The target is nitric oxide dioxygenase from Neisseriales, modelled with this sequence: MNDTQIDLVQHAWDQLSYNRDQFTLDIYDALFRLDPGLRPMFNLPPERLSQNLGRTLNTILTSLHDLDSIRFVIIGLGVQHYRYGVKPEHFAVLKAALTEVLQQHLGAQLTPELAEAWSQAYDLIATLMQQGLAQAAQRQQSAD

The starting design is a 63-residue minibinder: LSAAQKEAIRFMNREFKKFYPRKVKEAREEGKANGEDPEEAAERAKKRLIRLYYKQLLIFILN

Modelled complex:
């Protein structure tokens, strides 16, 4: 990702943040519609899930210019989510859910350039989370 | 705190113990290279990193 792409994502996030709770609630609605089997993995009220995702996204997305400083929280999220049963294939489903909700909330503002920037930001974050999943899986196998 | 939360926090603490001194050293060296007081550059980095640690800690507690 280049600095221009980061600026595009951050600018779009600023716009989305005024309605952040609804944006993140819509992500969960889309995720569970696309893969209903994921619903039992989540044991909090939808409002709490939405608020937690919004705070997490805000911290990650506002730190994209200094990814080295935030990379360990993203990997640590992967470690945490291994215990929740998250698998690498779930990241494709979440990407589809995010893309749908971005289109819903941004409409014409979701230009091809912004869509590409979001896709690259997502893939970067998903790669780091999957490193955490793999690390957690390897530690579990060593303990078995 | 859940076992998943505790595991993520332990992971982050291990990595932050390595990350923090390295980033402070890098900030000191960059400050010196840029004609800045190296200790002032280091102190700015320490404050930024400590704030970041607490933001990160909150993420794991909320998830």
């Amino acid at each position: 990702m280049n600095d221009t792409q980061i600026d595009l994502v951050q600018h779009a996030w600023d716009q989305l943040s005024y309605n952040r709770d609804q944006f993140t609630l819509d992500i969960y609605d889309a995720l569970f519609r696309l893969d209903p089997g994921l619903r039992p993995m989540f044991n909090l009220p939808p409002e709490r899930l939405s608020q937690n995702l919004g705070r997490t996204l805000n911290t990650i997305l506002t730190s994209l210019h200094d990814l080295d400083s935030i990379r360990f929280v993203i990997i640590g999220l992967g470690v945490q989510h291994y215990r929740y049963g998250v698998k690498p294939e779930h990241f494709a489903v979440l990407k589809a859910a995010l893309t749908e909700v971005l289109q819903q909330h941004l409409g014409a503002q979701l230009t091809p350039e912004l869509a590409e920037a979001w896709s690259q930001a997502y893939d970067l974050i998903a790669t780091l989370m999957q490193q955490g999943l793999a690390q957690a899986a390897q530690r579990q196998q060593s303990a078995d | 705190l859940s076992a998943a939360q505790k595991e993520a926090i332990r992971f982050m603490n291990r990595e932050f113990k390595k990350f923090y001194p390295r980033k402070v050293k890098e900030a000191r060296e960059e400050g010196k290279a840029n004609g800045e007081d190296p200790e002032e550059a280091a102190e700015r980095a320490k404050k930024r990193l400590i704030r970041l640690y607490y933001k990160q800690l909150l993420i794991f507690i909320l998830n």

The site is a helical surface of the target with a nonpolar centre formed by F72, V73, I75, G76, L77 and V79. Around it lie polar and charged target residues, including N52, R55, T56, T59, D68, S69, Q80 and R83. The binder meets this surface with two helices. All structures and binding outcomes described here are computational estimates, and none has been measured. Each mutant is made from the current lead, initially the starting design, and compared with it.

The first mutant changes the binder from F to V at position 19, R to L at position 48 and L to I at position 52. F19 rests against target D68, S69 and F72, R48 forms a salt bridge with target D66, and L52 touches target S69. The combination is predicted to weaken binding and is set aside. No reliable bound arrangement emerges, so the loss cannot be traced to any one contact or mutation.

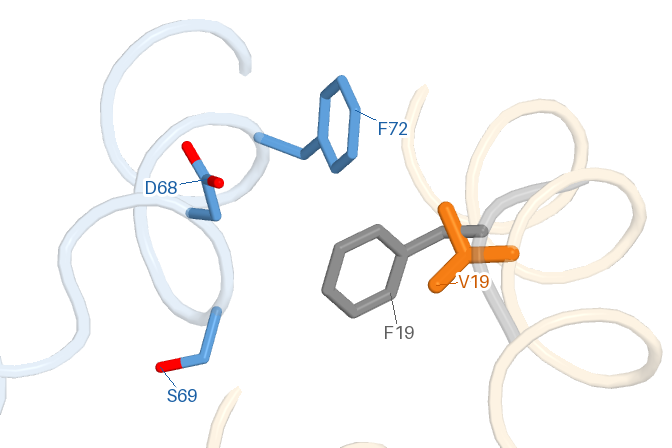
F to V at binder position 19, with the old side chain in gray, the new one in orange, and target D68, S69 and F72 in blue. Throughout, dashed lines are the polar contacts of just the one model drawn; some don't hold up in repeat predictions, and the text doesn't count them.

The next mutation is M to F at position 12, in the first helix, where methionine makes no lasting contact with the target. The modelled interaction gets much stronger, and this mutant becomes the current lead. F12 lies against target F72 and V73, while binder N63 gains contacts with target L77 and Q80, and binder R48 loses its salt bridge. The rigid ring probably covers nonpolar surface that the flexible methionine leaves unused.

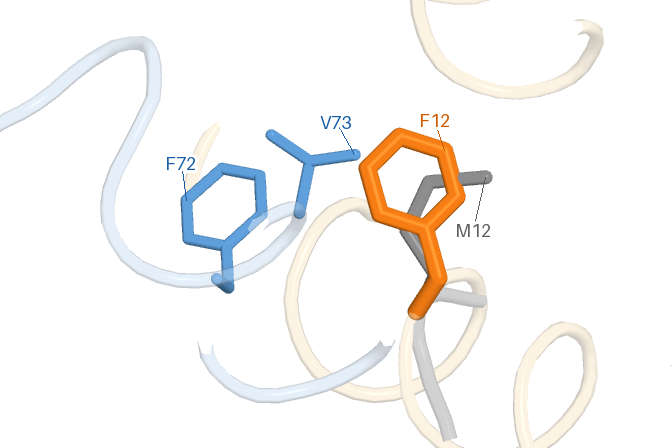
M to F at binder position 12, beside target F72 and V73.

In the second helix, one mutant combines Q to E at position 56, I to L at position 59 and L to N at position 62. Q56 hydrogen-bonds to the backbone of target S69 and touches V73, I59 meets target T56, T59, V73 and L77, and L62 contacts target N52 and R55. Predicted binding is essentially unchanged, and the lead stays. E56 lacks the hydrogen bond, L59 misses target L77, and N62 no longer touches target R55. The mutations may be individually neutral or may offset one another.

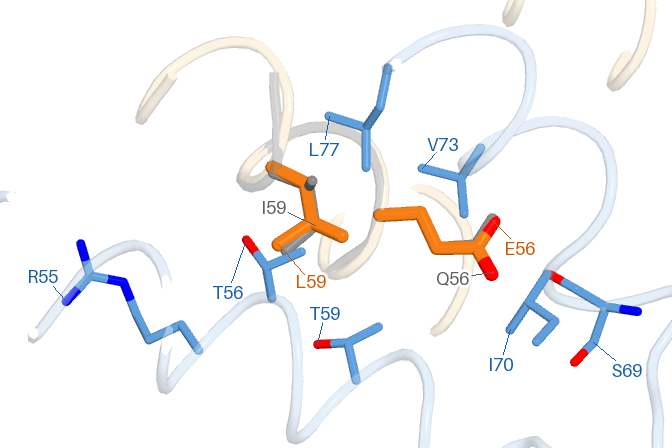
I to L at binder position 59 and Q to E at position 56, with target T56, T59, S69, V73 and L77.

I to L at position 59 is then made alone, where isoleucine sits among target T56, T59, V73 and L77. It is predicted to strengthen binding and is carried forward. Leucine touches the same residues, so the contacts do not explain the gain, although its different branching and greater preference for helices may contribute.

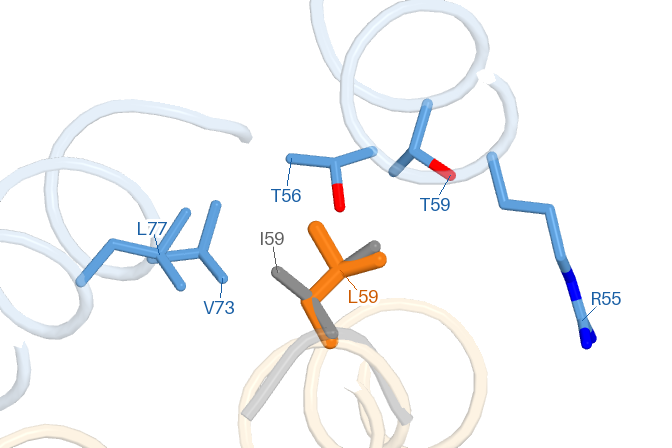
I to L at binder position 59, among target T56, T59, V73 and L77.

F to E at position 11 replaces a first-helix ring that lies across target I75, G76 and Q135. The mutation is predicted to destabilize the complex severely and is dropped. E11 forms a salt bridge with target R139 but keeps none of the ring's packing. A charge pair at the rim apparently cannot make up for uncovering a nonpolar patch.

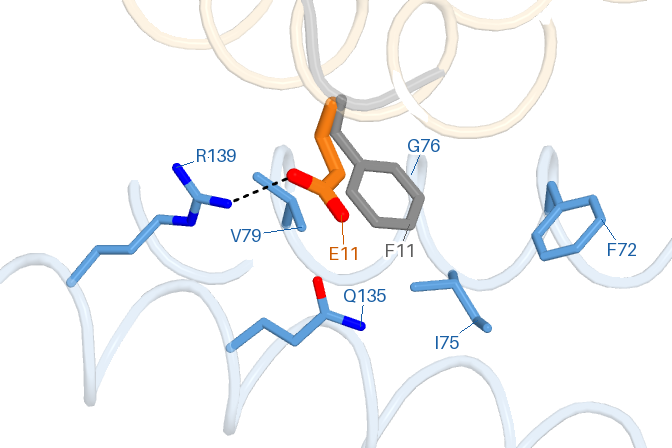
F to E at binder position 11, with target I75, G76, Q135 and R139.

Q to F at position 56 replaces the glutamine that bonds to the backbone of target S69 and touches target V73. The modelled interaction gets weaker, so the current lead stands. F56 reaches target T59, S69, I70 and V73, but the hydrogen bond is gone, and binder L59, L62 and N63 all lose some packing. The bulky ring may disturb the seating of the end of the helix.

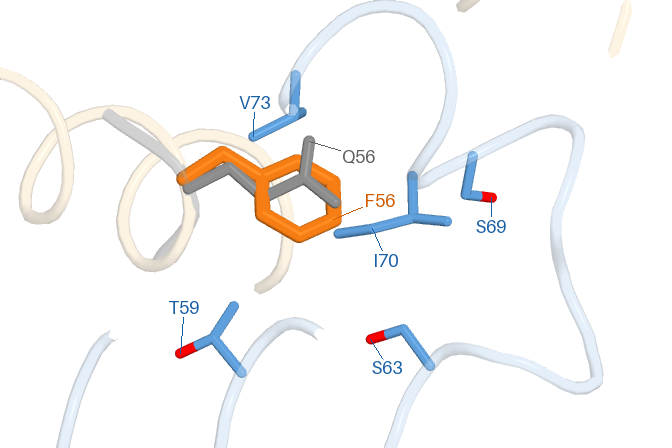
Q to F at binder position 56, near target T59, S69, I70 and V73.

L to E at position 59 puts a charge where leucine contacts target T56, T59, V73 and L77. This is predicted to be damaging, and leucine is retained. E59 makes a salt bridge with target R55 and hydrogen bonds to both threonines, but it loses target L77, and packing by binder K55, L62 and N63 also declines. The new polar bonds probably fail to repay the cost of taking a carboxylate out of water.

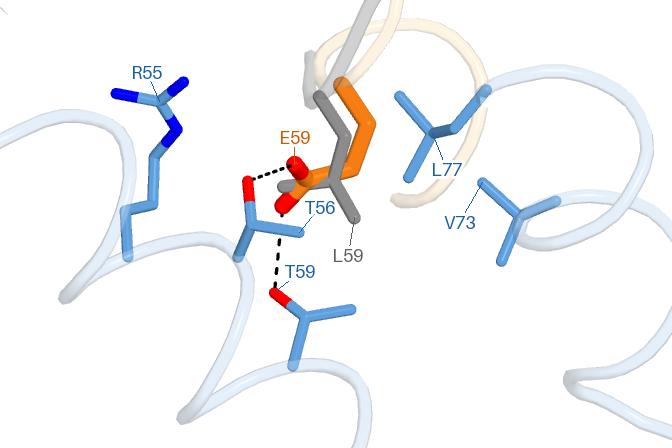
L to E at binder position 59, with target R55, T56, T59 and L77.

Another mutant carries A to G at position 8, Q to W at position 56 and L to H at position 62. Beforehand, A8 touches target Q80, Q56 engages target S69 and V73, and L62 rests against target N52 and R55. Together the mutations are predicted to stabilize the complex, and all three enter the current lead. G8 grazes target G76, V79 and Q80, W56 lies against target I70, F72 and V73, and H62 adds a hydrogen bond to target R55. Elsewhere, binder F11 reaches target V79 and binder F16 reaches target F72, while binder F19 and K23 lose target D68. This comparison alone cannot apportion the gain.

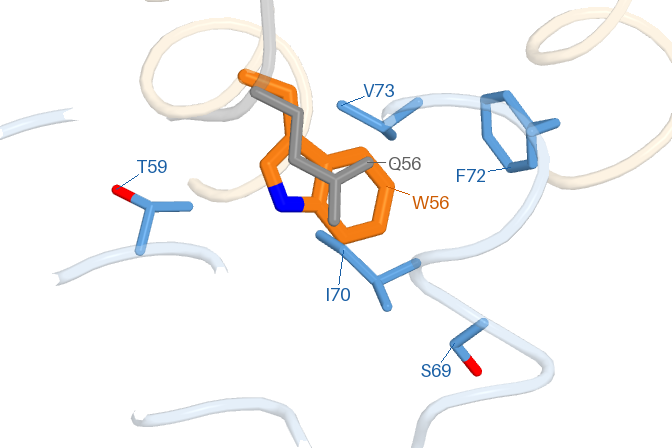
Q to W at binder position 56, beside target S69, I70, F72 and V73.

F to L at position 19 exchanges a ring that now contacts target S69 and F72 for an aliphatic side chain. It is predicted to weaken binding and is not kept. L19 retains only S69, which suggests that reaching the aromatic F72 matters. Salt bridges from binder R22 and R48 to target D68 and D66 appear without making up the difference.

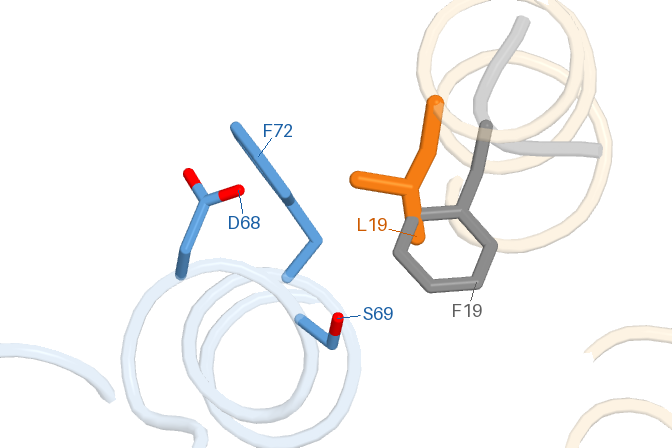
F to L at binder position 19, with target D68, S69 and F72.

Q to Y at position 5 alters a residue near the start of the first helix that only brushes target Q80 and Y84. The modelled interaction gets much weaker, and glutamine stays. Y5 makes only marginal contact with Q80. Binder R10 moves near the like-charged target R139, and binder N63 loses its backbone hydrogen bond to target Q80, though other packing is gained. These shifts do not clearly explain so large a loss.

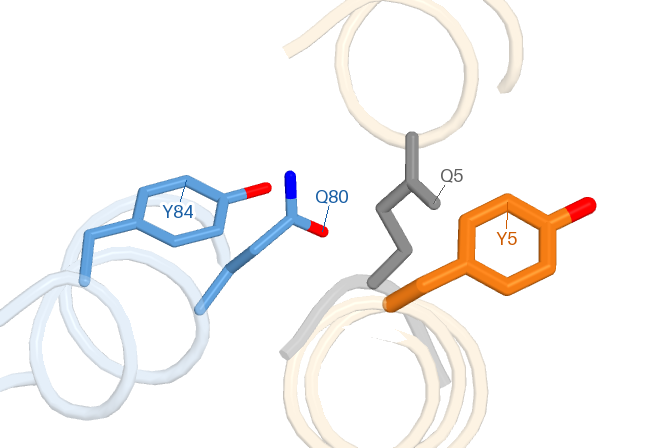
Q to Y at binder position 5, near target Q80 and Y84.

The next mutant combines E to V at position 7, E to I at position 15 and L to S at position 59. E7 touches target V79 and pairs with target R83, E15 leans on target F72, and L59 contacts target T56, T59 and L77. The set is predicted to be highly damaging and is discarded. The binder can no longer be placed on the target with confidence. Removing both a salt bridge and the leucine's nonpolar bulk is a plausible cause, but the effects are not separated.

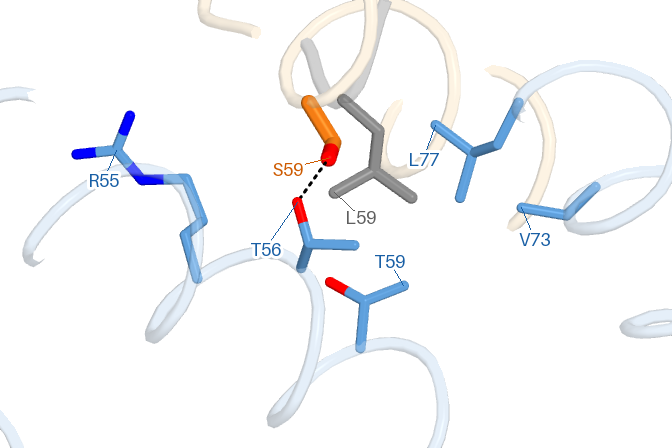
L to S at binder position 59, among target T56, T59 and L77.

E to T at position 7 changes only the glutamate that contacts target V79 and R83. The mutation is predicted to be tolerated, with no clear gain, so the lead keeps E7. T7 loses the salt bridge and just skims V79, while binder F60 gains packing against target Q80. This charge pair seems dispensable, perhaps because water competes for it.

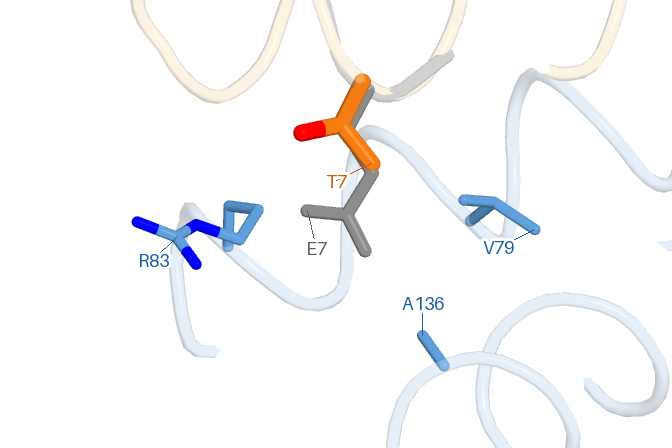
E to T at binder position 7, beside target V79 and R83.

W to Q at position 56 returns glutamine to the place where tryptophan contacts target I70, F72 and V73. It is predicted to be advantageous, and the mutant becomes the current lead. Q56 again bonds to the backbone of target S69 and touches V73. Binder F11 gains target F72, and binder F19 and R22 engage target D68. A compact hydrogen-bond donor appears to fit better than a large ring. The earlier gain that accompanied tryptophan therefore seems to come from G8, H62 or both.

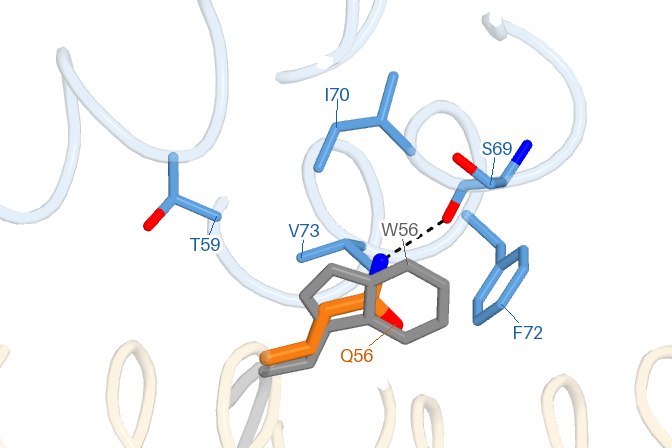
W to Q at binder position 56, with target S69, I70, F72 and V73.

H to D at position 62 replaces a histidine that hydrogen-bonds to target R55 and has a backbone hydrogen bond with target N52. The modelled interaction stays about the same, and histidine is kept. D62 preserves the backbone bond, rests against N52 and forms a salt bridge with R55. Either polar side chain seems an adequate partner for this arginine.

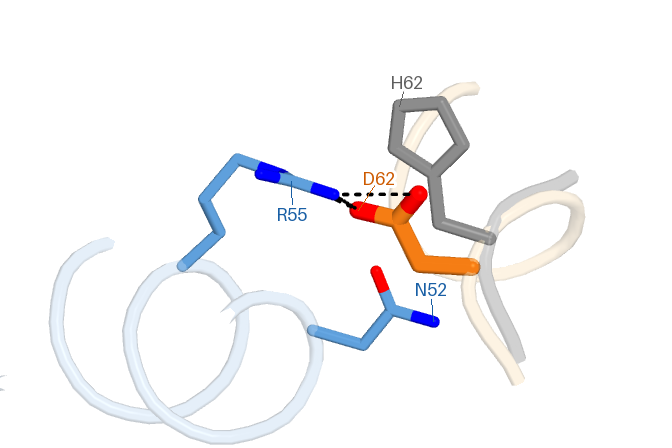
H to D at binder position 62, next to target N52 and R55.

K to Y at position 23 replaces a lysine that, in the current lead, forms a salt bridge with target D68. The mutation is predicted to weaken binding sharply and is rejected. Y23 only grazes target D66. Binder R22 also loses its bridge to D68, although binder R48 gains one to D66. Positive charge facing target D68 thus appears to help secure this end of the first helix.

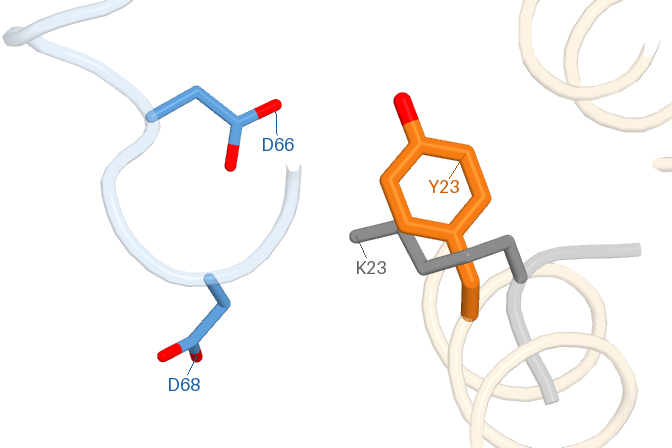
K to Y at binder position 23, near target D66 and D68.

L to P at position 52 changes a second-helix residue in light contact with target S69. It is predicted to destabilize the complex greatly, and the lead is unchanged. P52 has no persistent target contact, and on the other helix F11 and F16 lose target F72 while R22 loses target D68. Proline lacks the backbone NH needed for helical hydrogen bonding, so it probably distorts the scaffold that positions these residues.

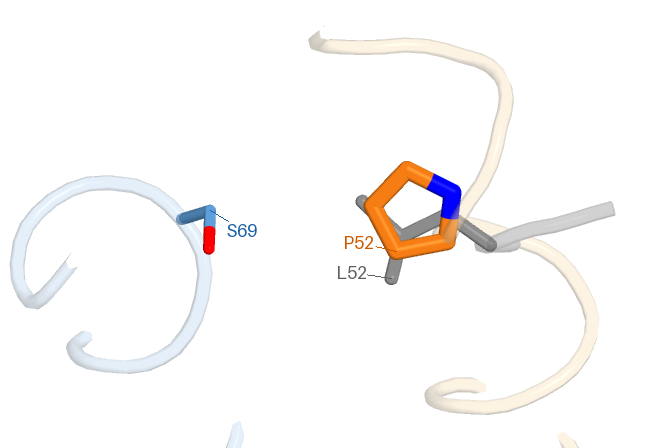
L to P at binder position 52, beside target S69.

F to Y at position 11 adds a hydroxyl to the ring that covers target F72, I75, G76 and V79. The effect on predicted binding is neutral, and phenylalanine remains. Y11 keeps all these contacts and also reaches target Q135. Taken with the glutamate mutant, this suggests that the ring's broad surface is what counts here.

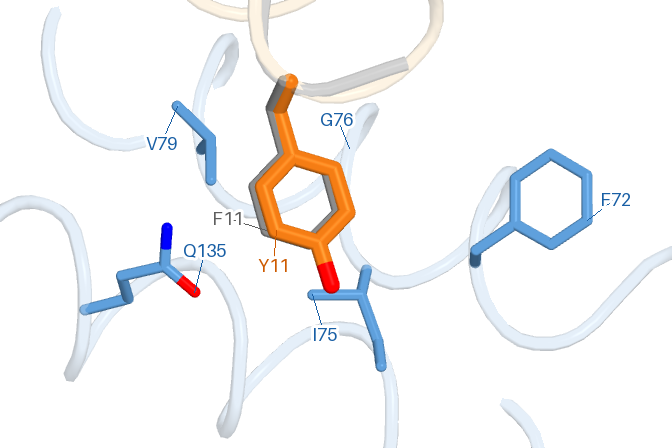
F to Y at binder position 11, with target F72, I75, G76, V79 and Q135.

F to L at position 19 is tested again in the current lead, where the ring contacts target D68 as well as S69 and F72. The modelled interaction gets much weaker, and the mutation is not adopted. L19 keeps D68 and S69 but again misses F72, which binder F16 now loses too. That additional loss may explain the heavier penalty in this background.

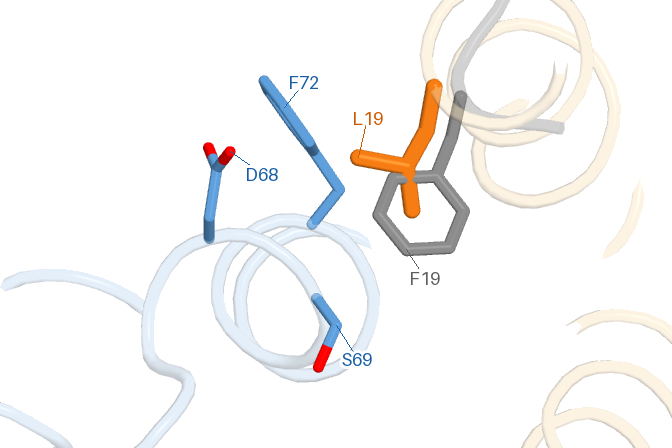
F to L at binder position 19, shown against target D68, S69 and F72.

The best design overall differs from the start by A to G at position 8, M to F at position 12, I to L at position 59 and L to H at position 62. It is predicted to bind much more strongly than the starting design, and its interface is modelled with confidence.

Its sequence is: LSAAQKEGIRFFNREFKKFYPRKVKEAREEGKANGEDPEEAAERAKKRLIRLYYKQLLLFIHN

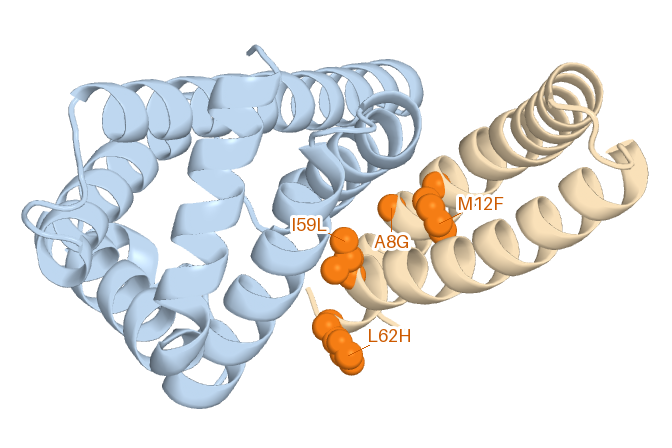
The whole final complex, with the target in pale blue, the binder in pale orange and the side chains that differ from the start as orange spheres.

Against this target, the predictions favor aromatic side chains on the binder's first helix, covering the nonpolar surface from target F72 to V79. Phenylalanine at position 12 gives the clearest single gain, position 11 accepts phenylalanine or tyrosine, and position 19 prefers phenylalanine to leucine. Beside this cluster, they favor positive charge facing target D68, supplied by binder K23 and R22, whereas the salt bridge from binder E7 appears optional.

On the second helix, the predictions favor glutamine at position 56 to bond with the backbone of target S69, and leucine at position 59 against target T56, T59 and L77. Histidine and aspartate serve about equally at position 62, opposite target R55. Binder F60 and N63 also sit in the interface but are not varied, and the contribution of G8 is not separated from that of H62. The models disfavor glutamate at positions 11 and 59, large rings at position 56, tyrosine at positions 5 and 23, and proline at position 52. Added contacts alone are a poor guide, since predicted binding can fall when a new salt bridge displaces nonpolar packing or a bulkier side chain displaces a well-placed hydrogen bond.